Side chains at an antibody interface with glycine cleavage system H protein

A phenylalanine stands out from a strand of bacterial glycine cleavage system H protein, with a valine beside it and glutamates nearby. This patch is the target site for an antibody Fv, whose VH and VL chains are each numbered sequentially. All structures and effects on binding described here come from computation, not measurement.

Target: MSDKKINYASDRKYAESHEWVKMEGDLAVIGISDYAQDQLGDVVFVELPAVGTTIEAGKAFGVVESVKAASDVFAPISGKVEAINEKLTTAPETVNKDSLGEGWFIKVRPSNSAEMNKLLDAATYQKKIEAGEIH

Starting design: VH: EVQLVQSGAEVKKPGASVKVSCKASGYTFVDYFIHWVRQAPGQGLEWIGGIYPKLGFAFYRRKFQGRVTMTADTSTSTVYMELSSLRSEDTAVYYCARMQRLIGNSTDYWGQGTLVTVSS VL: DVQVTQSPSSLSASVGDRVTITCRSSQSLSPHRLRQRFSWYLHKPGKAPQLLIYEASKRASGVPDRFSGSGSGTDFTLTISSLQPEDFATYYCQQRDGFRLTFGQGTKVEIK

Predicted starting complex, target first:
């Protein structure tokens, strides 16, 4: 709905490319922001890496395709993929319904803890979006 | 269990249109992409486009843009492909195929094929 | 657009021969992402195409062990370790790019 307020959950960090990272114990859970899923529209396809894949900060690890566009999904941090959300392969609309929860993409064991310091908190991320500084 | 059953052979004149149907059964129709692929005599397999029935979202290879329309009827679990402004080089066997999301997004089940002959 | 170059276009072989068919992708992706996108099909006249290999190296259900797939960089290979009479057919590789598909040109395997 056009009146929907975007949720900028404060319990995680954000990349300028719209991925979020939330720590759950030793694993980093990664997904895309509520803003990103709203901009994409109806998601029809999600491609995720295999478990055991090494991802590198700033490099694409997957793809999200919607009725409007195809977009690479970039790693916000480096590490080894320990789990993938297989639900997204059969129910990609979960990304639209709950991008911050059930719509998570991968869980990663971080290889460089300092990379979290480069990510934005929710307030800064929201401010940049509303100021038009990131799209 | 999964089946894709296509409509029968068609003979058309140049400039006409053809509409081929593909009826799906044995699975949740709206959840899977259906692709259309053709093979002209002496040629290889050529992808035409596909449709995501849940949203009615169709997408076409650039070569066919403007001449092809794909639609889905969820009440009958049937996909249609219509190709207009037919030419002799459109003579081919046309296949529908389901894209399986759990096995690498491969096309695992195929229809039996529909021969479309375009003769002057 | 993604281009897939398949070779050879045809080959002649005898029952029991080892057969190798290759495809090369034009797409510049990491090897693991590219492998996720490659499949191999068998096609006989009058029949629908049949999936043999998905994700570059995984055999589809019911596909005999003599069929195997592998990939290195942008190059992908289908191998038939010991050709059987029922294997004389045309073989196609396919690469997907999301929900878009590209087939190789095909390789016709004929009896010698």
């Amino acid at each position: 709905m056009s009146d929907k307020k975007i949720n900028y959950a404060s319990d995680r960090k954000y990349a300028e490319s719209h991925e979020w990272v939330k720590m759950e114990g030793d694993l980093a859970v990664i997904g895309i922001s509520d803003y990103a899923q709203d901009q994409l529209g109806d998601v029809v396809f999600v491609e995720l890496p295999a478990v055991g894949t090494t991802i590198e900060a700033g490099k694409a690890f997957g793809v999200v395709e919607s009725v409007k566009a195809a977009s690479d999904v970039f790693a916000p941090i480096s590490g080894k993929v320990e789990a993938i959300n297989e639900k997204l392969t059969t129910a990609p609309e979960t990304v639209n319904k709950d991008s911050l929860g059930e719509g998570w993409f991968i869980k990663v064991r971080p290889s460089n803890s300092a990379e979290m310091n480069k990510l934005l908190d929710a307030a800064t991320y929201q401010k940049k979006i509303e100021a038009g500084e990131i799209h | 269990e999964v089946q894709l059953v296509q409509s029968g052979a068609e003979v058309k004149k140049p400039g006409a249109s053809v509409k081929v149907s593909c009826k799906a059964s044995g699975y949740t129709f709206v959840d899977y992409f259906i692709h259309w692929v053709r093979q002209a005599p002496g040629q290889g397999l050529e992808w035409i486009g596909g449709i995501y029935p849940k949203l009615g979202f169709a997408f076409y290879r650039r070569k066919f843009q403007g001449r092809v329309t794909m639609t889905a009827d969820t009440s009958t679990s049937t996909v249609y492909m219509e190709l207009s402004s037919l030419r002799s080089e459109d003579t081919a066997v046309y296949y529908c195929a389901r894209m399986q999301r759990l096995i690498g997004n491969s096309t695992d089940y195929w229809g039996q094929g529909t021969l479309v002959t375009v003769s002057s | 657009d993604v281009q897939v170059t398949q070779s050879p276009s045809s080959l002649s072989a005898s029952v029991g021969d080892r057969v190798t068919i290759t495809c090369r992708s034009s797409q510049s992706l990491s090897p693991h992402r590219l492998r996720q996108r490659f499949s191999w099909y068998l096609h006989k006249p009058g029949k629908a195409p049949q999936l043999l290999i998905y994700e570059a190296s995984k055999r589809a259900s019911g596909v005999p062990d003599r069929f195997s797939g592998s990939g290195s960089g942008t190059d992908f290979t289908l191998t038939i370790s010991s050709l059987q009479p029922e294997d004389f057919a045309t073989y196609y590789c396919q690469q997907r790019d999301g929900f878009r598909l590209t087939f190789g040109q095909g390789t016709k395997v004929e009896i010698k």

In the starting model, VH M99 and N105 rest against that phenylalanine, target F45, while VH F33 and Y52 cover target V44. VL R33, R37 and R96 form salt bridges with target E47. Each mutant is made from, and compared with, the working design, meaning the best one so far.

The first mutant, VH L55F in CDR-H2, is far inferior by the score. The leucine lies against D42 in a target loop, but with phenylalanine the complex cannot be placed reliably. A rigid ring may not fit where the branched chain does.

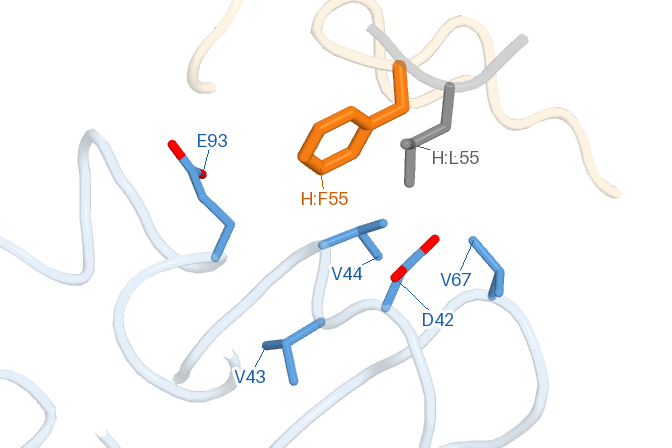
VH L55F near target D42, V44 and V67, with the old side chain gray, the new one orange and target residues blue. Dashes in these pictures mark polar contacts in a single prediction; the discussion ignores those that don't recur across predictions.

VL R37S, in CDR-L1, also proves far inferior. Arginine pairs with E47 on a target strand, whereas serine has neither its charge nor its reach. Losing that salt bridge is a plausible cause, though the mutant gives no dependable structure to inspect.

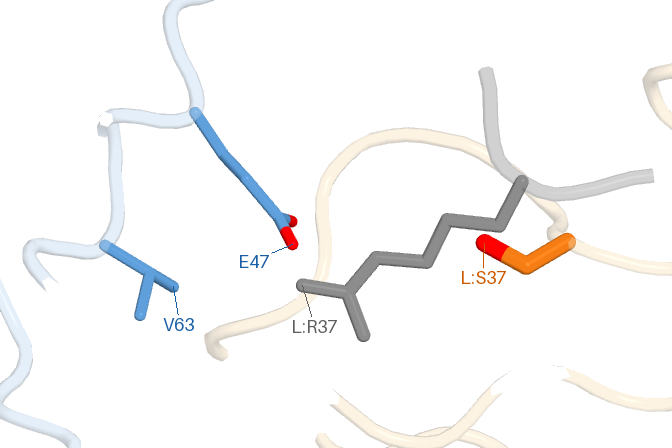
VL R37S beside target E47 and V63.

With VH F57L in CDR-H2, the design is inferior by a wide margin. The phenylalanine leans on target loop residue V67, and with leucine the binding mode becomes uncertain. Leucine is still hydrophobic, so the size or flat face of the ring probably matters.

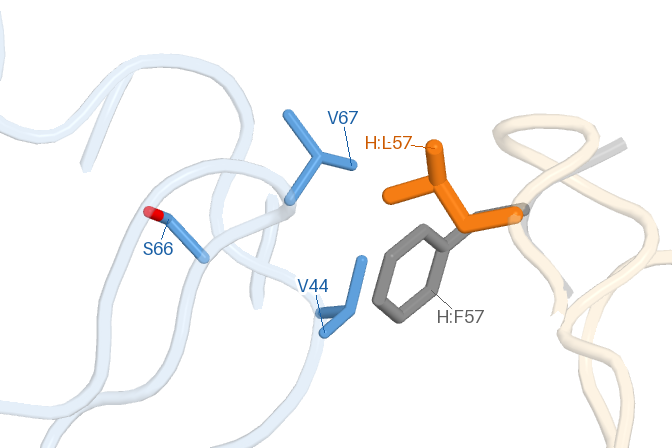
VH F57L, overlaid on the working design's pose, with target V44, S66 and V67.

VH L55Y scores as far inferior. Tyrosine replaces the leucine that touches target D42, and no convincing arrangement emerges. Both aromatic residues fare poorly here, which suggests a problem of bulk or shape that a hydroxyl cannot offset.

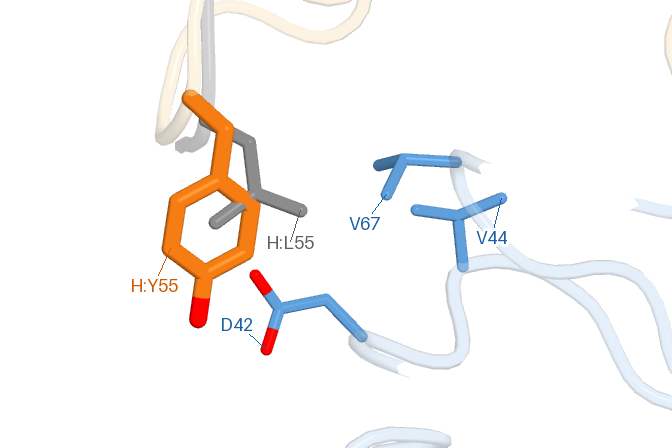
VH L55Y, overlaid on the working design's pose, with target D42, V44 and V67.

The VH F57S mutant is likewise far inferior. Small, polar serine offers little to replace the ring against target V67, and the model settles on no clear pose. Together with the leucine result, this points to a need for a broad nonpolar surface.

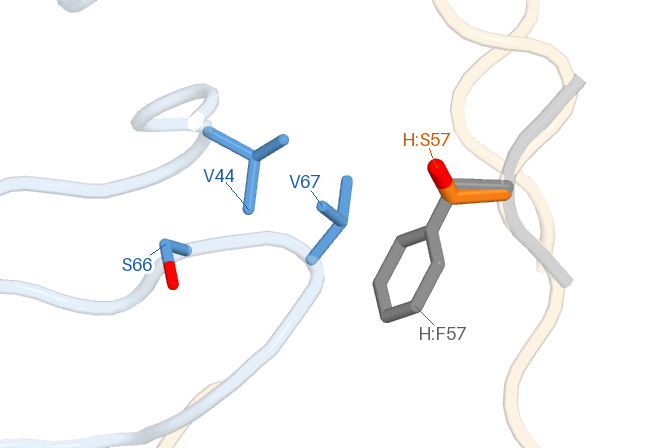
VH F57S, overlaid on the working design's pose, with target V44, S66 and V67.

VL H32Q, in CDR-L1, is far superior by the score and becomes the working design. Histidine sits against target T53, while glutamine makes no lasting target contact in this model. Elsewhere, VH K54 gains packing against target E93. The histidine may have held the loop awkwardly, but the contacts do not explain so large a gain.

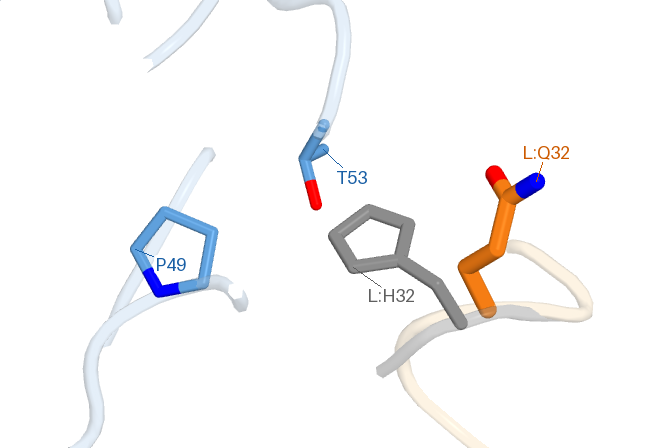
VL H32Q near target P49 and T53.

Combining VH D31H in CDR-H1 with VL G98I in CDR-L3 gives a far inferior mutant. The aspartate only grazes target T90, and the glycine brushes target F45 and E65. After the mutations there is no trustworthy pose. Isoleucine could crowd the interface or strain a turn that needs glycine, and histidine removes a negative charge, but these effects cannot be separated.

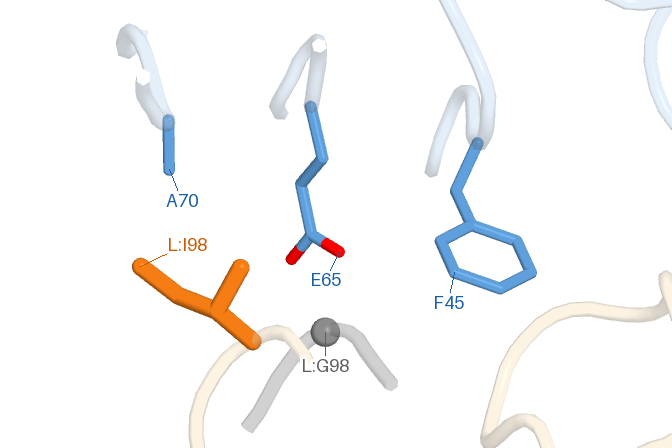
VL G98I with target F45, E65 and A70.

VH R101V in CDR-H3, together with VL Q36I in CDR-L1, is far inferior too. The arginine hydrogen-bonds to the backbone of target V44 and T89 and lies along the helical T89 and P92. The glutamine bonds to the backbone of target L48. Neither hydrocarbon replacement can make such bonds, which may be why the pose becomes uncertain, although either mutation could be responsible.

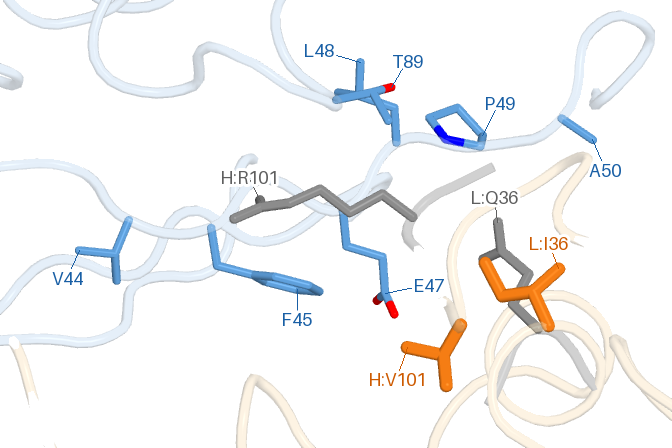
VH R101V and VL Q36I, overlaid on the working design's pose, with target V44, L48 and T89.

By the score, VL R100H in CDR-L3 is far inferior. In the working design this arginine forms a salt bridge with target E65. Histidine, shorter and mostly neutral, keeps no consistent hold on the target. Contacts also rearrange in VH: F33 gains target F45 and R101 gains target T90, while K54 loses contacts with target T90 and E93, and F57 leaves target V44. The missing charge pair seems to affect how both chains sit.

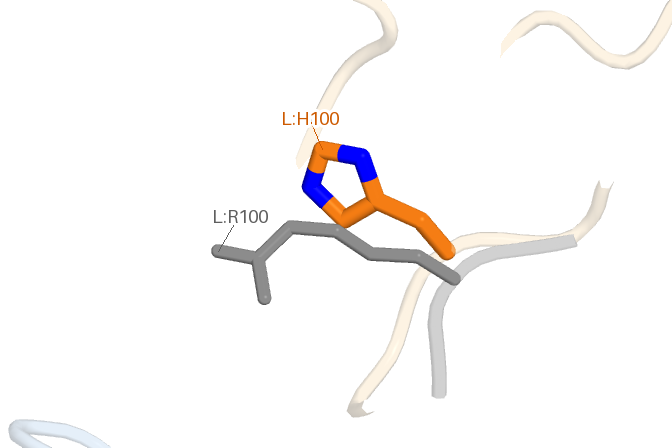
VL R100H, with the earlier binder overlaid on the mutant's pose.

The CDR-H3 pair VH L102R and VH N105S comes out far inferior. The leucine just reaches target T89, and arginine only skims target F45 and T89, adding a charge without a salt bridge. Serine retains little of the asparagine's packing against target F45. Either change could account for the drop.

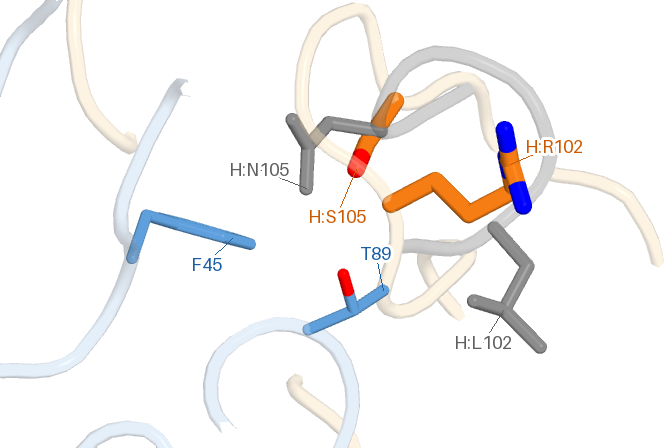
VH L102R and N105S near target F45 and T89, with the earlier binder overlaid on the mutant's pose.

VH N105A with VL F99I, in CDR-H3 and CDR-L3, is superior, and both mutations join the working design. Alanine touches target F45 more lightly than asparagine does. The VL phenylalanine rests on target V44 and E65, whereas isoleucine meets F45 and E65 and adds a hydrogen bond from its own backbone to E65. VH F33 also picks up target F45, and VH R101 gains contacts with target T89 and T90. The loops may now fit more closely, but neither mutation can be credited alone.

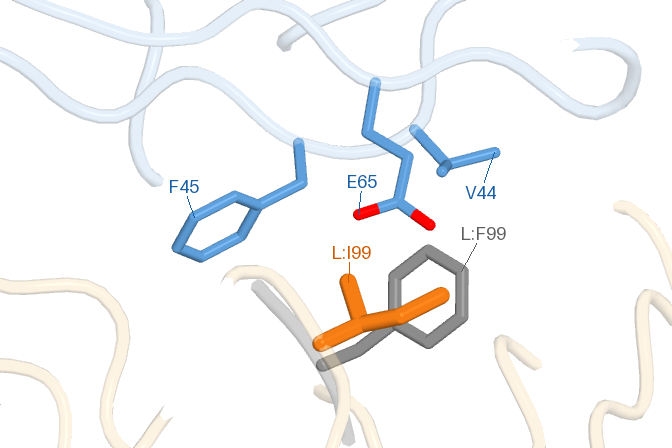
VL F99I with target V44, F45 and E65.

VL Q36R yields a far inferior score. In the current model, glutamine lightly contacts target E47, L48 and P49. Arginine forms a salt bridge with E47, but the pose shifts. VL R37 and R96 gain bridges to target E65, while VH F33 loses target F45 and VH Y52 and F57 lose target V44. The added charge pairs apparently fail to repay the lost hydrophobic packing.

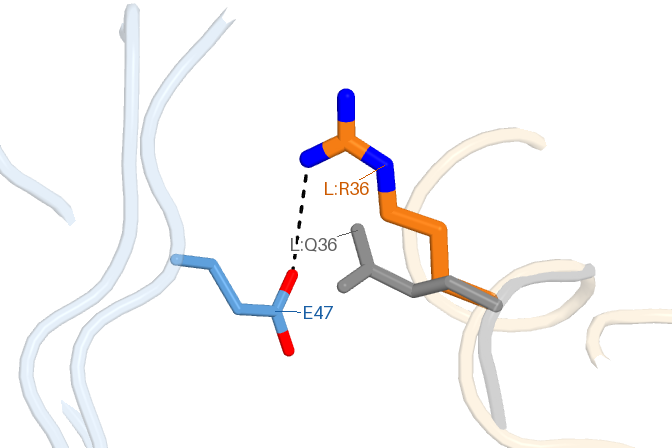
VL Q36R and target E47, with the earlier binder overlaid on the mutant's pose.

VH Q100N, in CDR-H3, is superior by the score and is carried forward. Neither amide makes a stable target contact, so shortening the side chain by one methylene presumably acts through loop shape. VH L102 now settles against target T90 and VL R33 against target F61, while VH F33 releases target F45 and VH K54 gives up its packing and salt bridge with target E93.

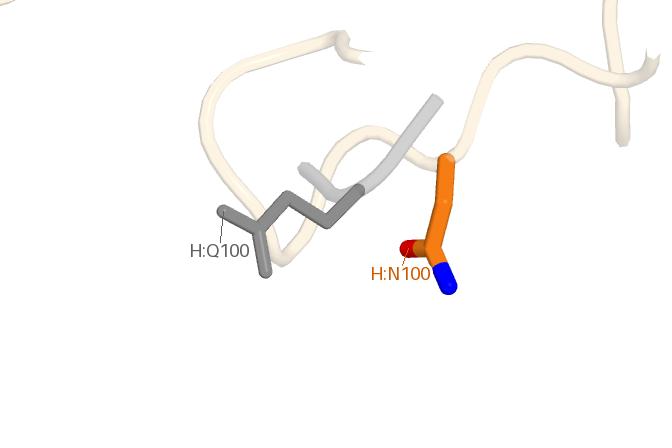
Close-up of VH Q100N.

The VL Q36S mutant is inferior. In the working design, glutamine again hydrogen-bonds to the backbone of target L48, whereas serine merely grazes target E47. Serine can donate a hydrogen bond but is probably too short to make this one.

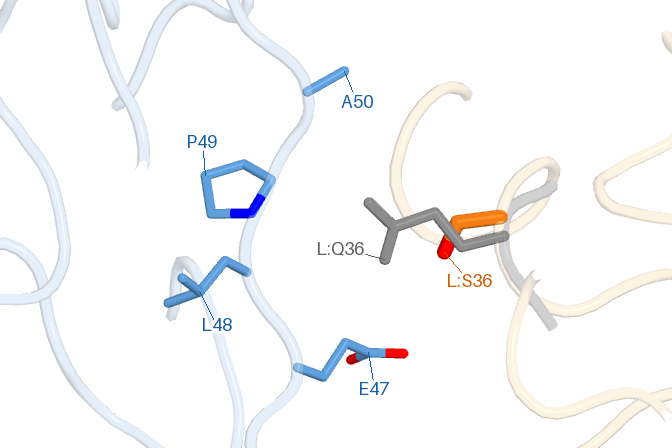
VL Q36S with target E47, L48, P49 and A50.

VL R37N also ranks as inferior. Asparagine still reaches target E47, but with a neutral hydrogen bond in place of the salt bridge. Since serine also fares poorly here, positive charge appears to matter beyond polarity alone. Elsewhere, VL R33 loses target F61, VL R96 loses target F45, and VL I99 loses its backbone bond to target E65.

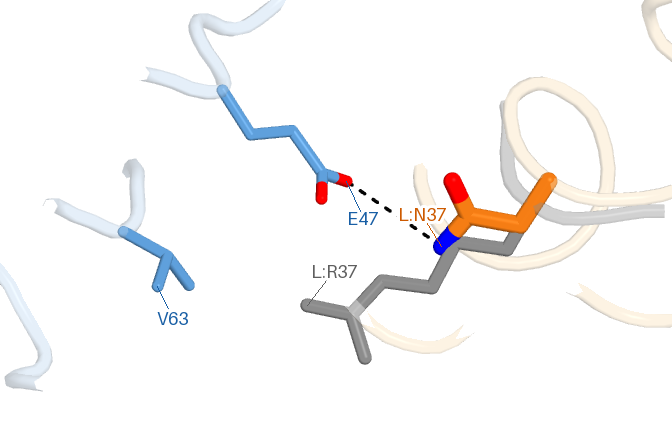
VL R37N beside target E47 and V63.

VL R96W, in CDR-L3, is far inferior by the score. The arginine does two jobs, lying against target F45 and pairing with target E47. Tryptophan is uncharged and broad, and either property could explain why no reliable pose results.

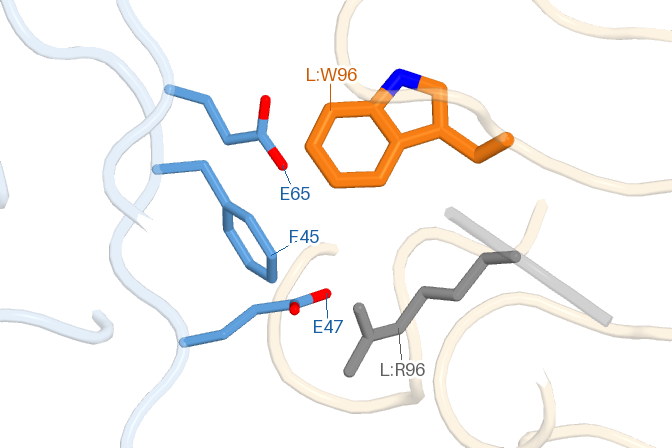
VL R96W with target F45, E47 and E65.

The best design overall carries VH Q100N and N105A with VL H32Q and F99I. It is far superior to the start by the score, and its interface is predicted with confidence. In this model, VL Q32 rests on target A50 and VH A105 on target F45.

Final design: VH: EVQLVQSGAEVKKPGASVKVSCKASGYTFVDYFIHWVRQAPGQGLEWIGGIYPKLGFAFYRRKFQGRVTMTADTSTSTVYMELSSLRSEDTAVYYCARMNRLIGASTDYWGQGTLVTVSS VL: DVQVTQSPSSLSASVGDRVTITCRSSQSLSPQRLRQRFSWYLHKPGKAPQLLIYEASKRASGVPDRFSGSGSGTDFTLTISSLQPEDFATYYCQQRDGIRLTFGQGTKVEIK

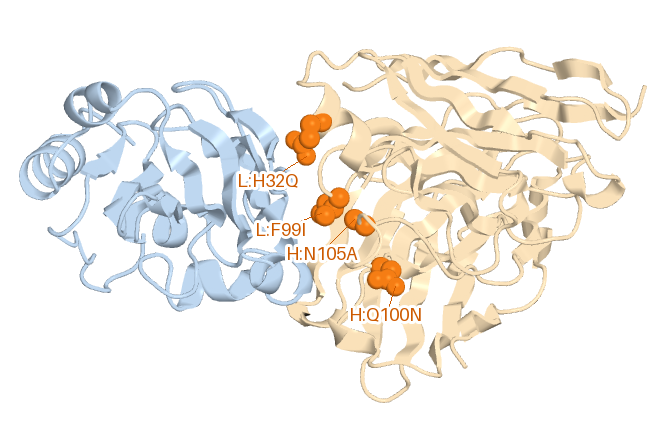
The final complex, with the target pale blue, the binder pale orange and side chains that differ from the start as orange spheres.

The predictions favor a binder that covers target V44 and F45 with largely nonpolar side chains, here VH F33, Y52, F57 and M99 and VL I99. Among the residues tried, they prefer phenylalanine at VH 57 and leucine, with no ring, at VH 55. The target's glutamates appear to want arginines, at VL 37 and 96 for E47 and at VL 100 for E65, although that last bridge is not seen in the final model. Long hydrogen-bond donors, VL Q36 and probably VH R101, suit the exposed target backbone.

Around this core, the predictions favor glutamine at VL 32, asparagine at VH 100, and alanine at VH 105 paired with isoleucine at VL 99. They argue against neutralizing the arginines that face the glutamates, shortening VL Q36, or adding a salt bridge at the expense of packing on target V44 and F45.